# Designing a minibinder against a Listeria booriae acyltransferase

The target is an acyltransferase from Listeria booriae.

Target sequence: MISWKKWKRIIGVRRVRCYIAIKNLFGTSISIGRGLYFRRNFSIVTLAEGHISIGSNVFFNNNCSVNCCDAITIGNNVMFGENVHLYDHDHRYALGTDLFAEQGYSTAPIIIGNNCWIATNVTILKGTQIGNNVVIGAGCTINQNIPDNTVVTASQHLNIRENTKTYN

Starting binder sequence: DDDDEDAFLKTLKTMLKNFVKLVKPKLQKPAQKVYKKAVKFIDDNGGDDDFDDDFWAEMDAYMSELIELAKS

The two are predicted to dock like this:
């Protein structure tokens, strides 16, 4: 007997696959290999002429998102922890007469190789190229290229100062 | 489907195996112990439920142990 949680996941998978089929009808390409598995609240979105390529046996834990304006490529055998977010773009915010909302996006593609494990609360920013056999520890924000066969971790350094402002 | 679950579990084990290869040679013995515990846990708990939060909390613990070994 399929549990209620398993049934909800099956329905969520079908919604994502329907979105993919619709986007591919309009010339936007989302290619997904065999064995895509995702848990709750997975989001995969393309804007403009963005295209997403995901290989085989890719897993997304809860609350992950793939947000594409240019290109996001993910290889085979890739695992994402909870709350992992990929952005191949950011909003332009040049000063001038245009509103921020009207300035569009600055983009650069994301490439993730094969056999990668990207832990919980990782954000992968535009232009990042991650090689093969890479492990990215929890809480990293990745904005640089990561070579093959690397373990990435982050150390936190807090900038702490007294609140000396008064508003009287 | 069941075939997708088997591929997923195989992927999980393969990634753990590849991660252990990134640990320094002098720490390979403890890394192999963590790997064997994780594989046994996957074999014992991977077949009949939808990989709930308890499953992933345990997997995160094994991953954290491997990351500590890899930090040097």
């Amino acid at each position: 007997m399929i549990s209620w949680k398993k049934w909800k996941r099956i329905i969520g998978v079908r919604r994502v696959r329907c979105y993919i089929a619709i986007k591919n009808l309009f010339g936007t390409s989302i290619s997904i290999g065999r064995g895509l598995y995702f848990r709750r609240n997975f989001s995969i979105v393309t804007l403009a002429e963005g295209h997403i390529s995901i290989g085989s046996n890719v897993f997304f834990n809860n609350n992950c998102s793939v947000n594409c304006c240019d290109a996001i490529t993910i290889g085979n055998n890739v695992m994402f922890g909870e709350n992992v977010h990929l952005y191949d773009h950011d909003h332009r915010y040049a000063l001038g007469t245009d509103l921020f909302a009207e300035q569009g996006y600055s983009t650069a593609p994301i490439i993730i190789g094969n056999n990668c494990w990207i832990a919980t609360n990782v954000t992968i920013l535009k232009g990042t190229q991650i090689g093969n056999n890479v492990v990215i520890g929890a809480g990293c924000t990745i904005n640089q290229n990561i070579p093959d066969n690397t373990v990435v971790t982050a150390s936190q350094h807090l900038n702490i100062r007294e609140n000396t402002k008064t508003y009287n | 489907d069941d075939d997708d679950e088997d591929a997923f579990l195989k992927t999980l084990k393969t990634m753990l195996k590849n991660f252990v290869k990134l640990v320094k040679p002098k720490l390979q013995k403890p890394a192999q112990k963590v790997y064997k515990k994780a594989v046994k846990f996957i074999d014992d708990n991977g077949g009949d439920d939808d990989f709930d939060d308890d499953f992933w909390a345990e997997m995160d613990a094994y991953m954290s142990e491997l990351i500590e070994l890899a930090k040097s």

All structures and changes in binding described here are computed predictions, not measurements.

## The helices facing target Trp117 and Val135

What do the binder edits M15W, D52W and I67L do together?

They are predicted to be harmful, so the starting design stays the parent, the best so far. Binder Met15 lies against target Val78, Met79 and Trp117, while binder Asp52 and Ile67 only graze the target. The candidate cannot be placed reliably, so crowding by the larger Trp15 is only a guess.

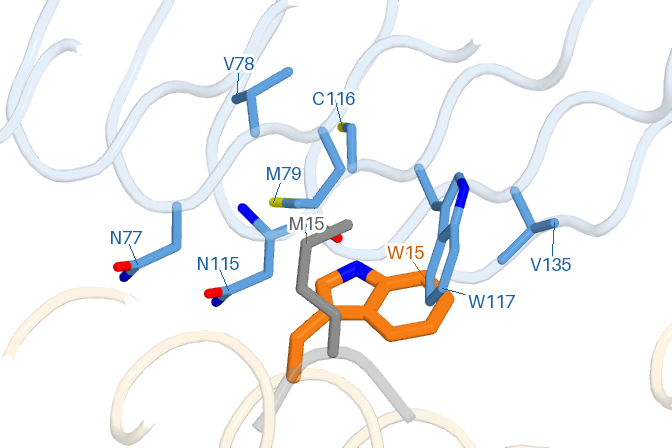
M15W overlaid on the parent's pose near target Met79 and Trp117, with the old side chain gray, the new one orange and target residues blue. Only one of the repeated predictions is pictured each time, with dashes for its possible hydrogen bonds; the discussion ignores those that don't recur across predictions.

How does a candidate with A7D, F19Q and Y62L fare?

This set is predicted to be very harmful. In the parent, binder Phe19 rests on target Val135, binder Ala7 brushes target Asn57, and binder Tyr62 has no lasting target contact. Glutamine may suit the nonpolar valine poorly, but no dependable complex emerges to show it.

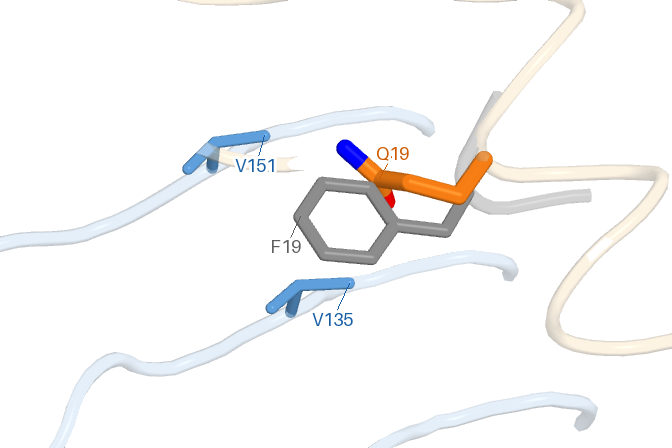
F19Q beside target Val135 and Val151.

What follows from L16K with A70K?

The pair is predicted to be very harmful, leaving the binder's position uncertain. Binder Leu16 and Ala70 originally meet target Trp117 and Val151, respectively. Burying a charge against either hydrophobic side chain is probably costly.

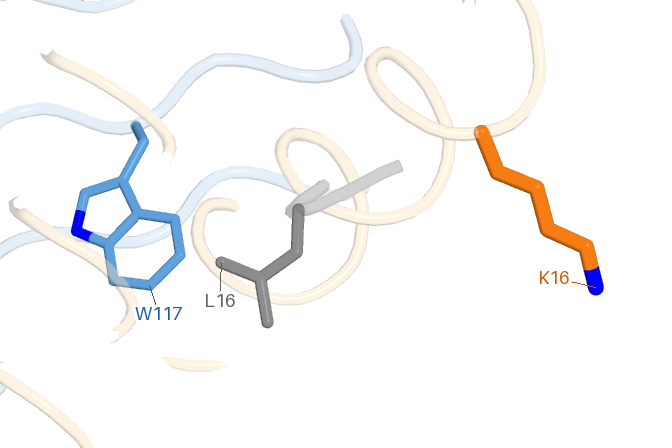
L16K overlaid on the parent's pose beside target Trp117.

## Around target Tyr37, Phe59 and Met79

What does F8L do alone?

It is predicted to be helpful, and this candidate becomes the parent. Binder Phe8 touches target Phe59 and Met79, whereas leucine touches target Tyr37 and Phe59. The smaller, branched side chain may fit these rings better. The gain comes even though binder Glu5 loses its salt bridge to target Lys6.

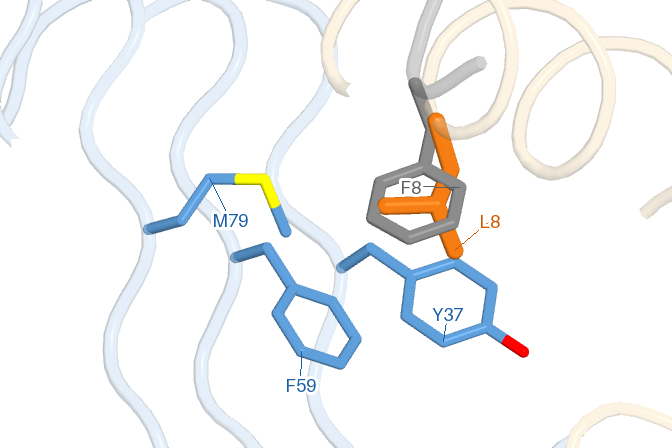
F8L among target Tyr37, Phe59 and Met79.

What is the effect of D52Q?

The edit is predicted to be harmless, with no gain, and is not kept. At this binder loop position, aspartate and glutamine both just skim target Arg39, suggesting that the charge matters little.

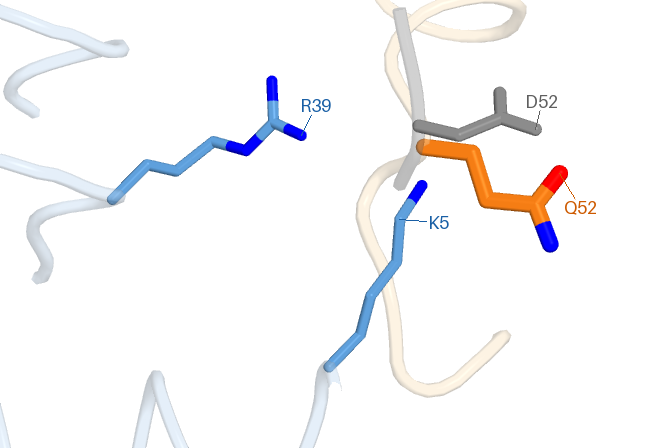
D52Q near target Lys5 and Arg39.

How do A7D, T11L and M63F compare with the parent?

Together they are predicted to be harmful. Binder Asp7 reaches target Tyr37, binder position 11 trades target Met79 for Asn57, and binder Phe63 stays on target Trp117. Binder Met15 loses its contact with that tryptophan, which may contribute, though no single edit can be blamed.

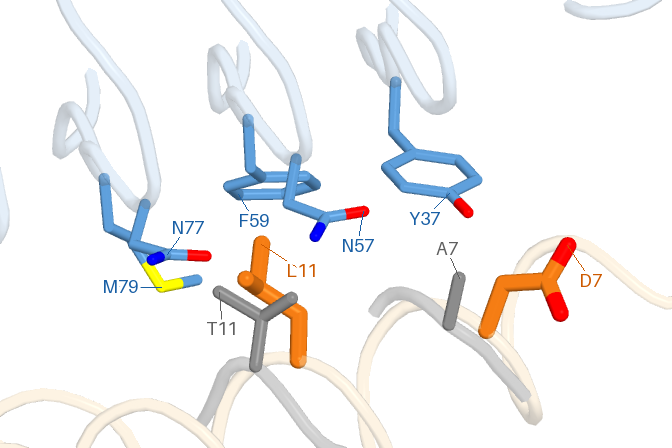
T11L and A7D near target Tyr37, Asn57 and Met79.

What happens when L8V accompanies M15E?

The combination is predicted to be very harmful and yields no trustworthy placement. In the parent, binder Met15 sits against target Met79, Cys116 and Trp117, a nonpolar patch likely to disfavor glutamate. Binder Val8 may also fall short of target Tyr37 and Phe59.

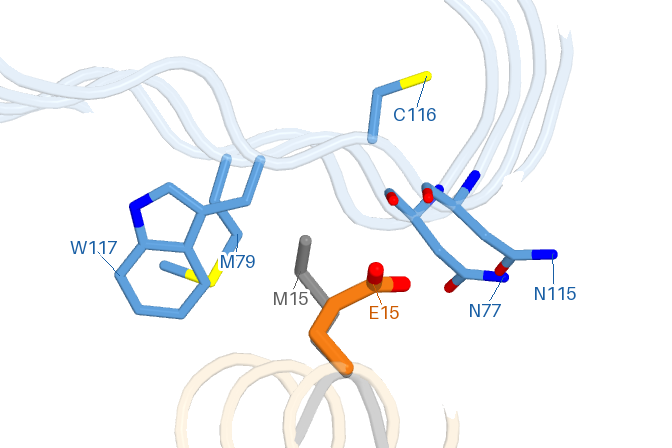
M15E overlaid on the parent's pose near target Met79, Cys116 and Trp117.

And L8M with K71A?

These edits are predicted to be harmless but no improvement, so the parent stays. Binder Met8 keeps target Phe59 and loses target Tyr37, while binder Ala71 retains little of lysine's contact with target Thr153. Neither diminished contact appears essential.

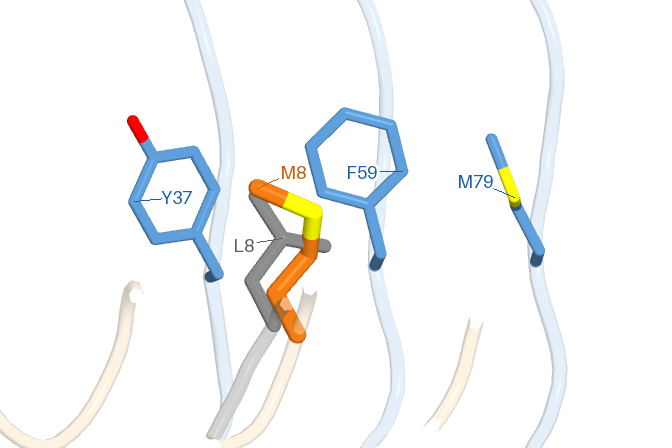
L8M beside target Tyr37, Phe59 and Met79.

## The surface from target Asn77 to Val135

What comes of M15L with M59I?

The pair is predicted to be very helpful, and both edits enter the parent. Binder Leu15 keeps target Met79, Cys116 and Trp117 and adds target Asn115. Binder Ile59 settles against that tryptophan, which methionine hardly reaches. Branched, less flexible side chains plausibly fit more snugly around its ring, although the credit cannot be divided between them.

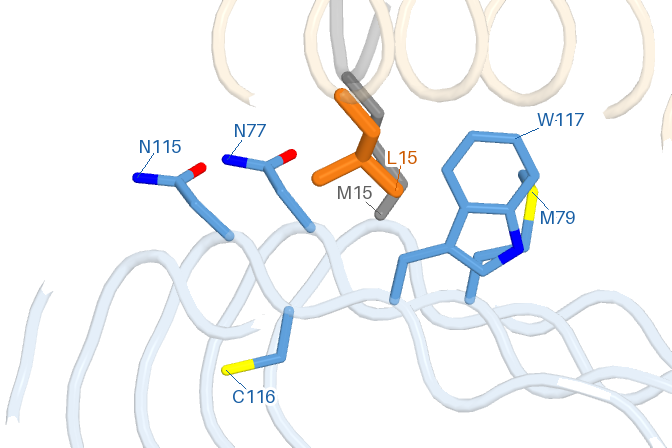
M15L against target Met79, Asn115, Cys116 and Trp117.

How does the binder respond to E5R, F19T and K71A?

The set is predicted to be helpful, and all three carry forward. Binder Thr19 keeps target Val135 but gives up target Val151, binder Arg5 has no steady partner, and binder Ala71 only brushes target Thr153. The benefit may be indirect: binder Asp53 gains a hydrogen bond to target Asn62, and binder Thr11 and Ile67 gain contact with target Met79 and Val135, respectively.

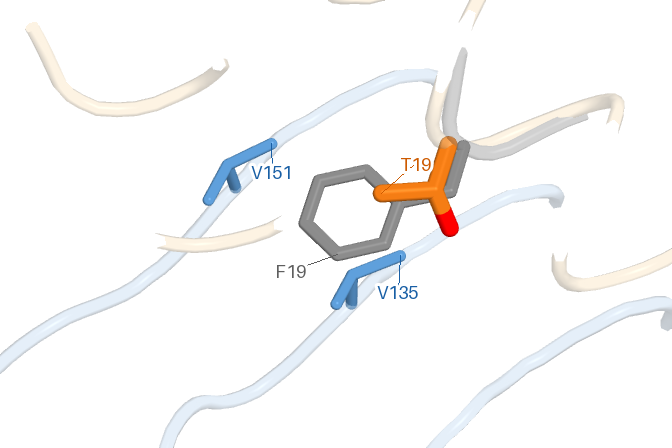
F19T beside target Val135 and Val151.

What about R5E, T11F and A61K?

This combination is predicted to be very harmful, despite new salt bridges from binder Glu5 to target Lys6 and Arg9. Binder Phe11 adds target Val78 but loses threonine's hydrogen bond to target Asn77, and binder position 61 stays off the interface. The bulky ring may disturb the fit, since binder Leu15 loses target Cys116 and binder Asp53 loses its bond to target Asn62.

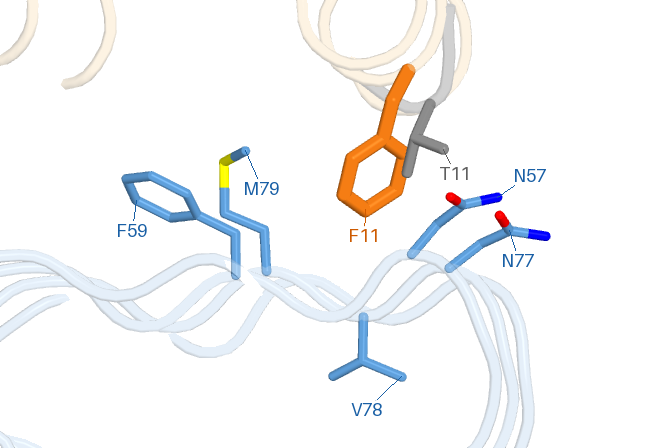
T11F near target Asn77, Val78 and Met79.

Where do L15S, W56I and I59Y lead?

They are predicted to be very harmful. Binder Ser15 gives up nearly all of leucine's contacts, binder Ile56 keeps target Arg39 and Phe59 but not Met79, and binder Tyr59 leaves target Trp117. Together they appear to dismantle the hydrophobic center of the interface.

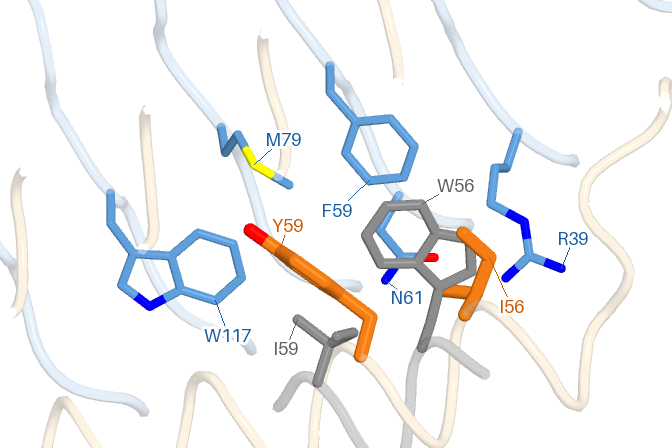
W56I and I59Y near target Arg39, Phe59, Met79 and Trp117.

What does I67M do by itself?

It is predicted to be harmful. Both binder side chains touch target Val135 and Gly137, so the contacts do not explain the difference.

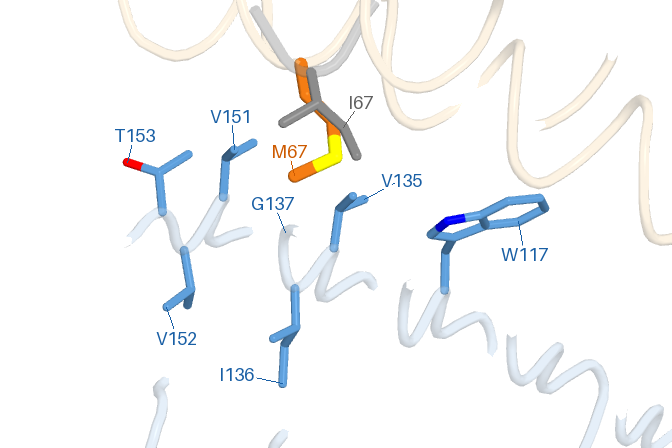
I67M beside target Val135 and Gly137.

How does T11L fare alone?

This edit is predicted to be harmless, bringing no advantage, and is not adopted. Binder Leu11 still meets target Asn77 and Met79 but cannot form threonine's hydrogen bond. Losing that bond is therefore unlikely to explain the T11F candidate's result by itself.

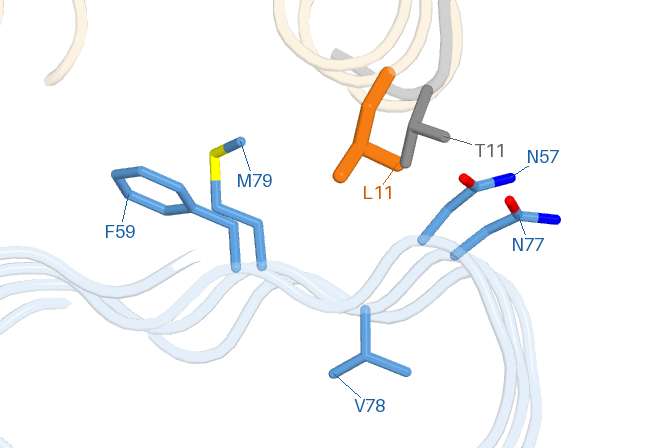
T11L near target Asn77 and Met79.

What is the outcome of I59R with M63F?

The pair is predicted to be very harmful. Both binder positions still touch target Trp117, but binder Trp56 loses target Met79 and binder Asp53 loses its bond to target Asn62. A long, charged arginine may unsettle this mostly nonpolar region.

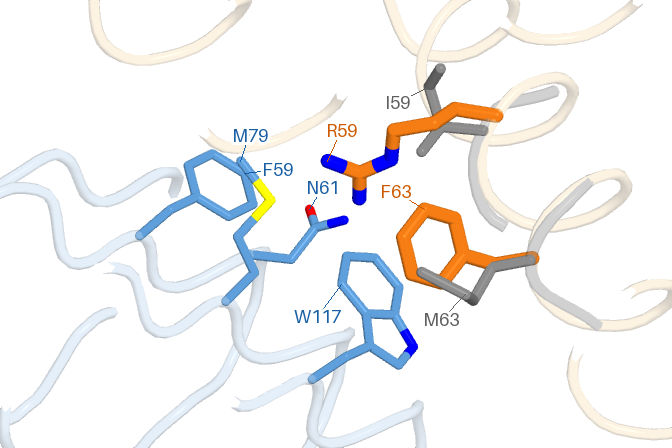
I59R and M63F near target Met79 and Trp117.

## Target Val151 and the aromatic surfaces

What do L22E, D49N and F51Y do together?

They are predicted to be very harmful. Binder Glu22 keeps target Val151 but loses target Asn149, and binder Thr19 parts from target Val135. The loop edits leave their scant contacts unchanged, making a charge beside valine the likelier, though unproven, cause.

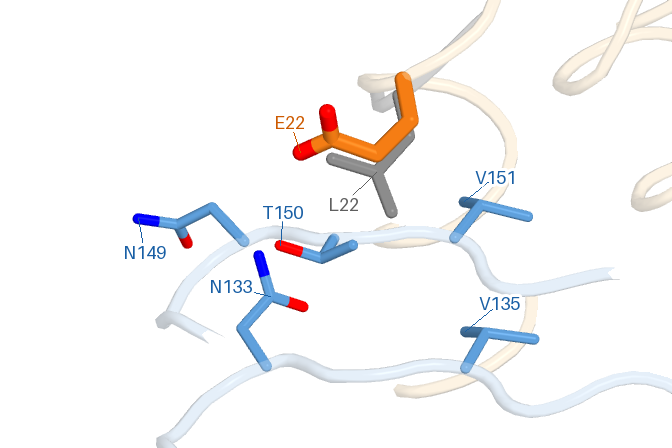
L22E near target Val135, Asn149 and Val151.

How does L8F combine with M63F?

The pair is predicted to be harmless, about level with the parent, which stays. Binder Phe8 adds target Tyr37 and Met79, and binder Phe63 keeps target Trp117. Losses elsewhere may offset the additions, as binder Leu12 and Trp56 leave target Trp117 and Met79, respectively.

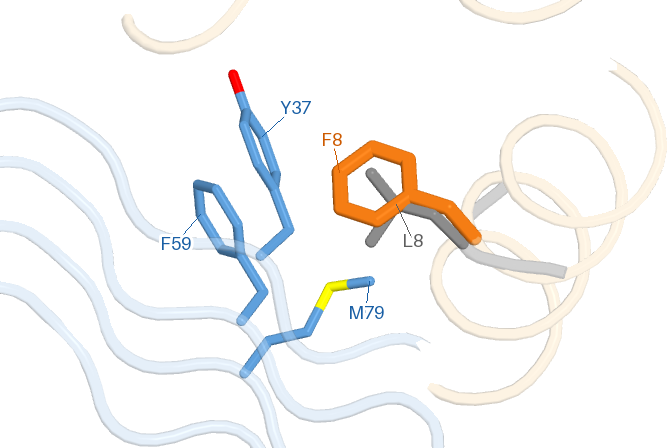
L8F among target Tyr37, Phe59 and Met79.

What results from M63G?

It is predicted to be harmful. Without a side chain, binder position 63 scarcely reaches target Trp117, and binder Leu16 replaces Leu12 against that ring. Lost nonpolar contact probably matters, and glycine may also loosen the helix.

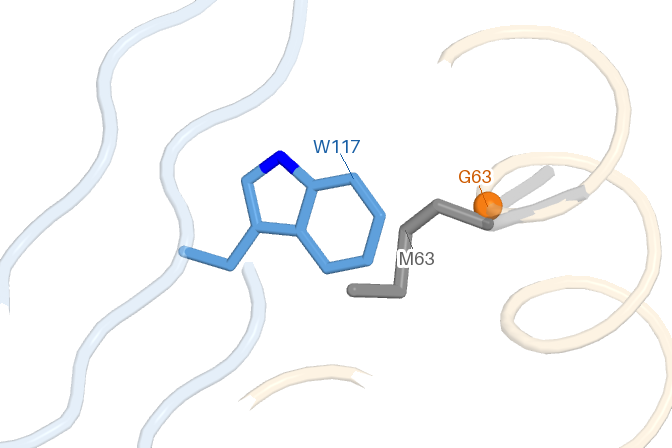
M63G beside target Trp117.

## The whole interface

The best design carries E5R, F8L, M15L, F19T, M59I and K71A. It is predicted to bind far better than the start, with a confidently modelled interface.

Final binder sequence: DDDDRDALLKTLKTLLKNTVKLVKPKLQKPAQKVYKKAVKFIDDNGGDDDFDDDFWAEIDAYMSELIELAAS

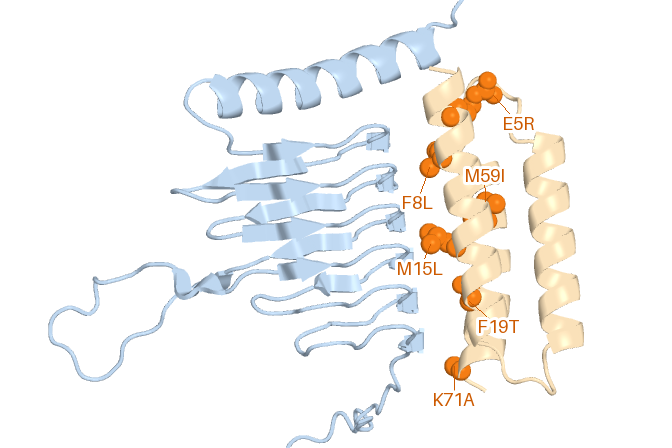
The final complex, with the target pale blue, the binder pale orange and side chains that differ from the start as orange spheres.

The predictions favor a hydrophobic center over target Phe59, Met79 and Trp117, supplied by binder Leu8, Leu12, Leu15, Trp56, Ile59 and Met63. Branched aliphatic side chains at binder positions 15 and 59 together give the largest predicted gain, while position 63 seems to need a substantial nonpolar side chain.

Around this center, the favored design sets binder Thr19 and Ile67 against target Val135, and binder Leu22 and Ala70 against target Val151. Binder position 11 accepts threonine or leucine, and the acidic binder Asp53 pairs with target Arg39 and Arg40, although no candidate tests it.

The predictions disfavor glycine at binder position 63 and methionine at 67. With less certainty, because those edits come in groups, they also argue against charges at binder positions 15, 16, 22, 59 and 70, large rings at 11, 15 and 59, glutamine at 19, and shrinking Leu15 or Trp56.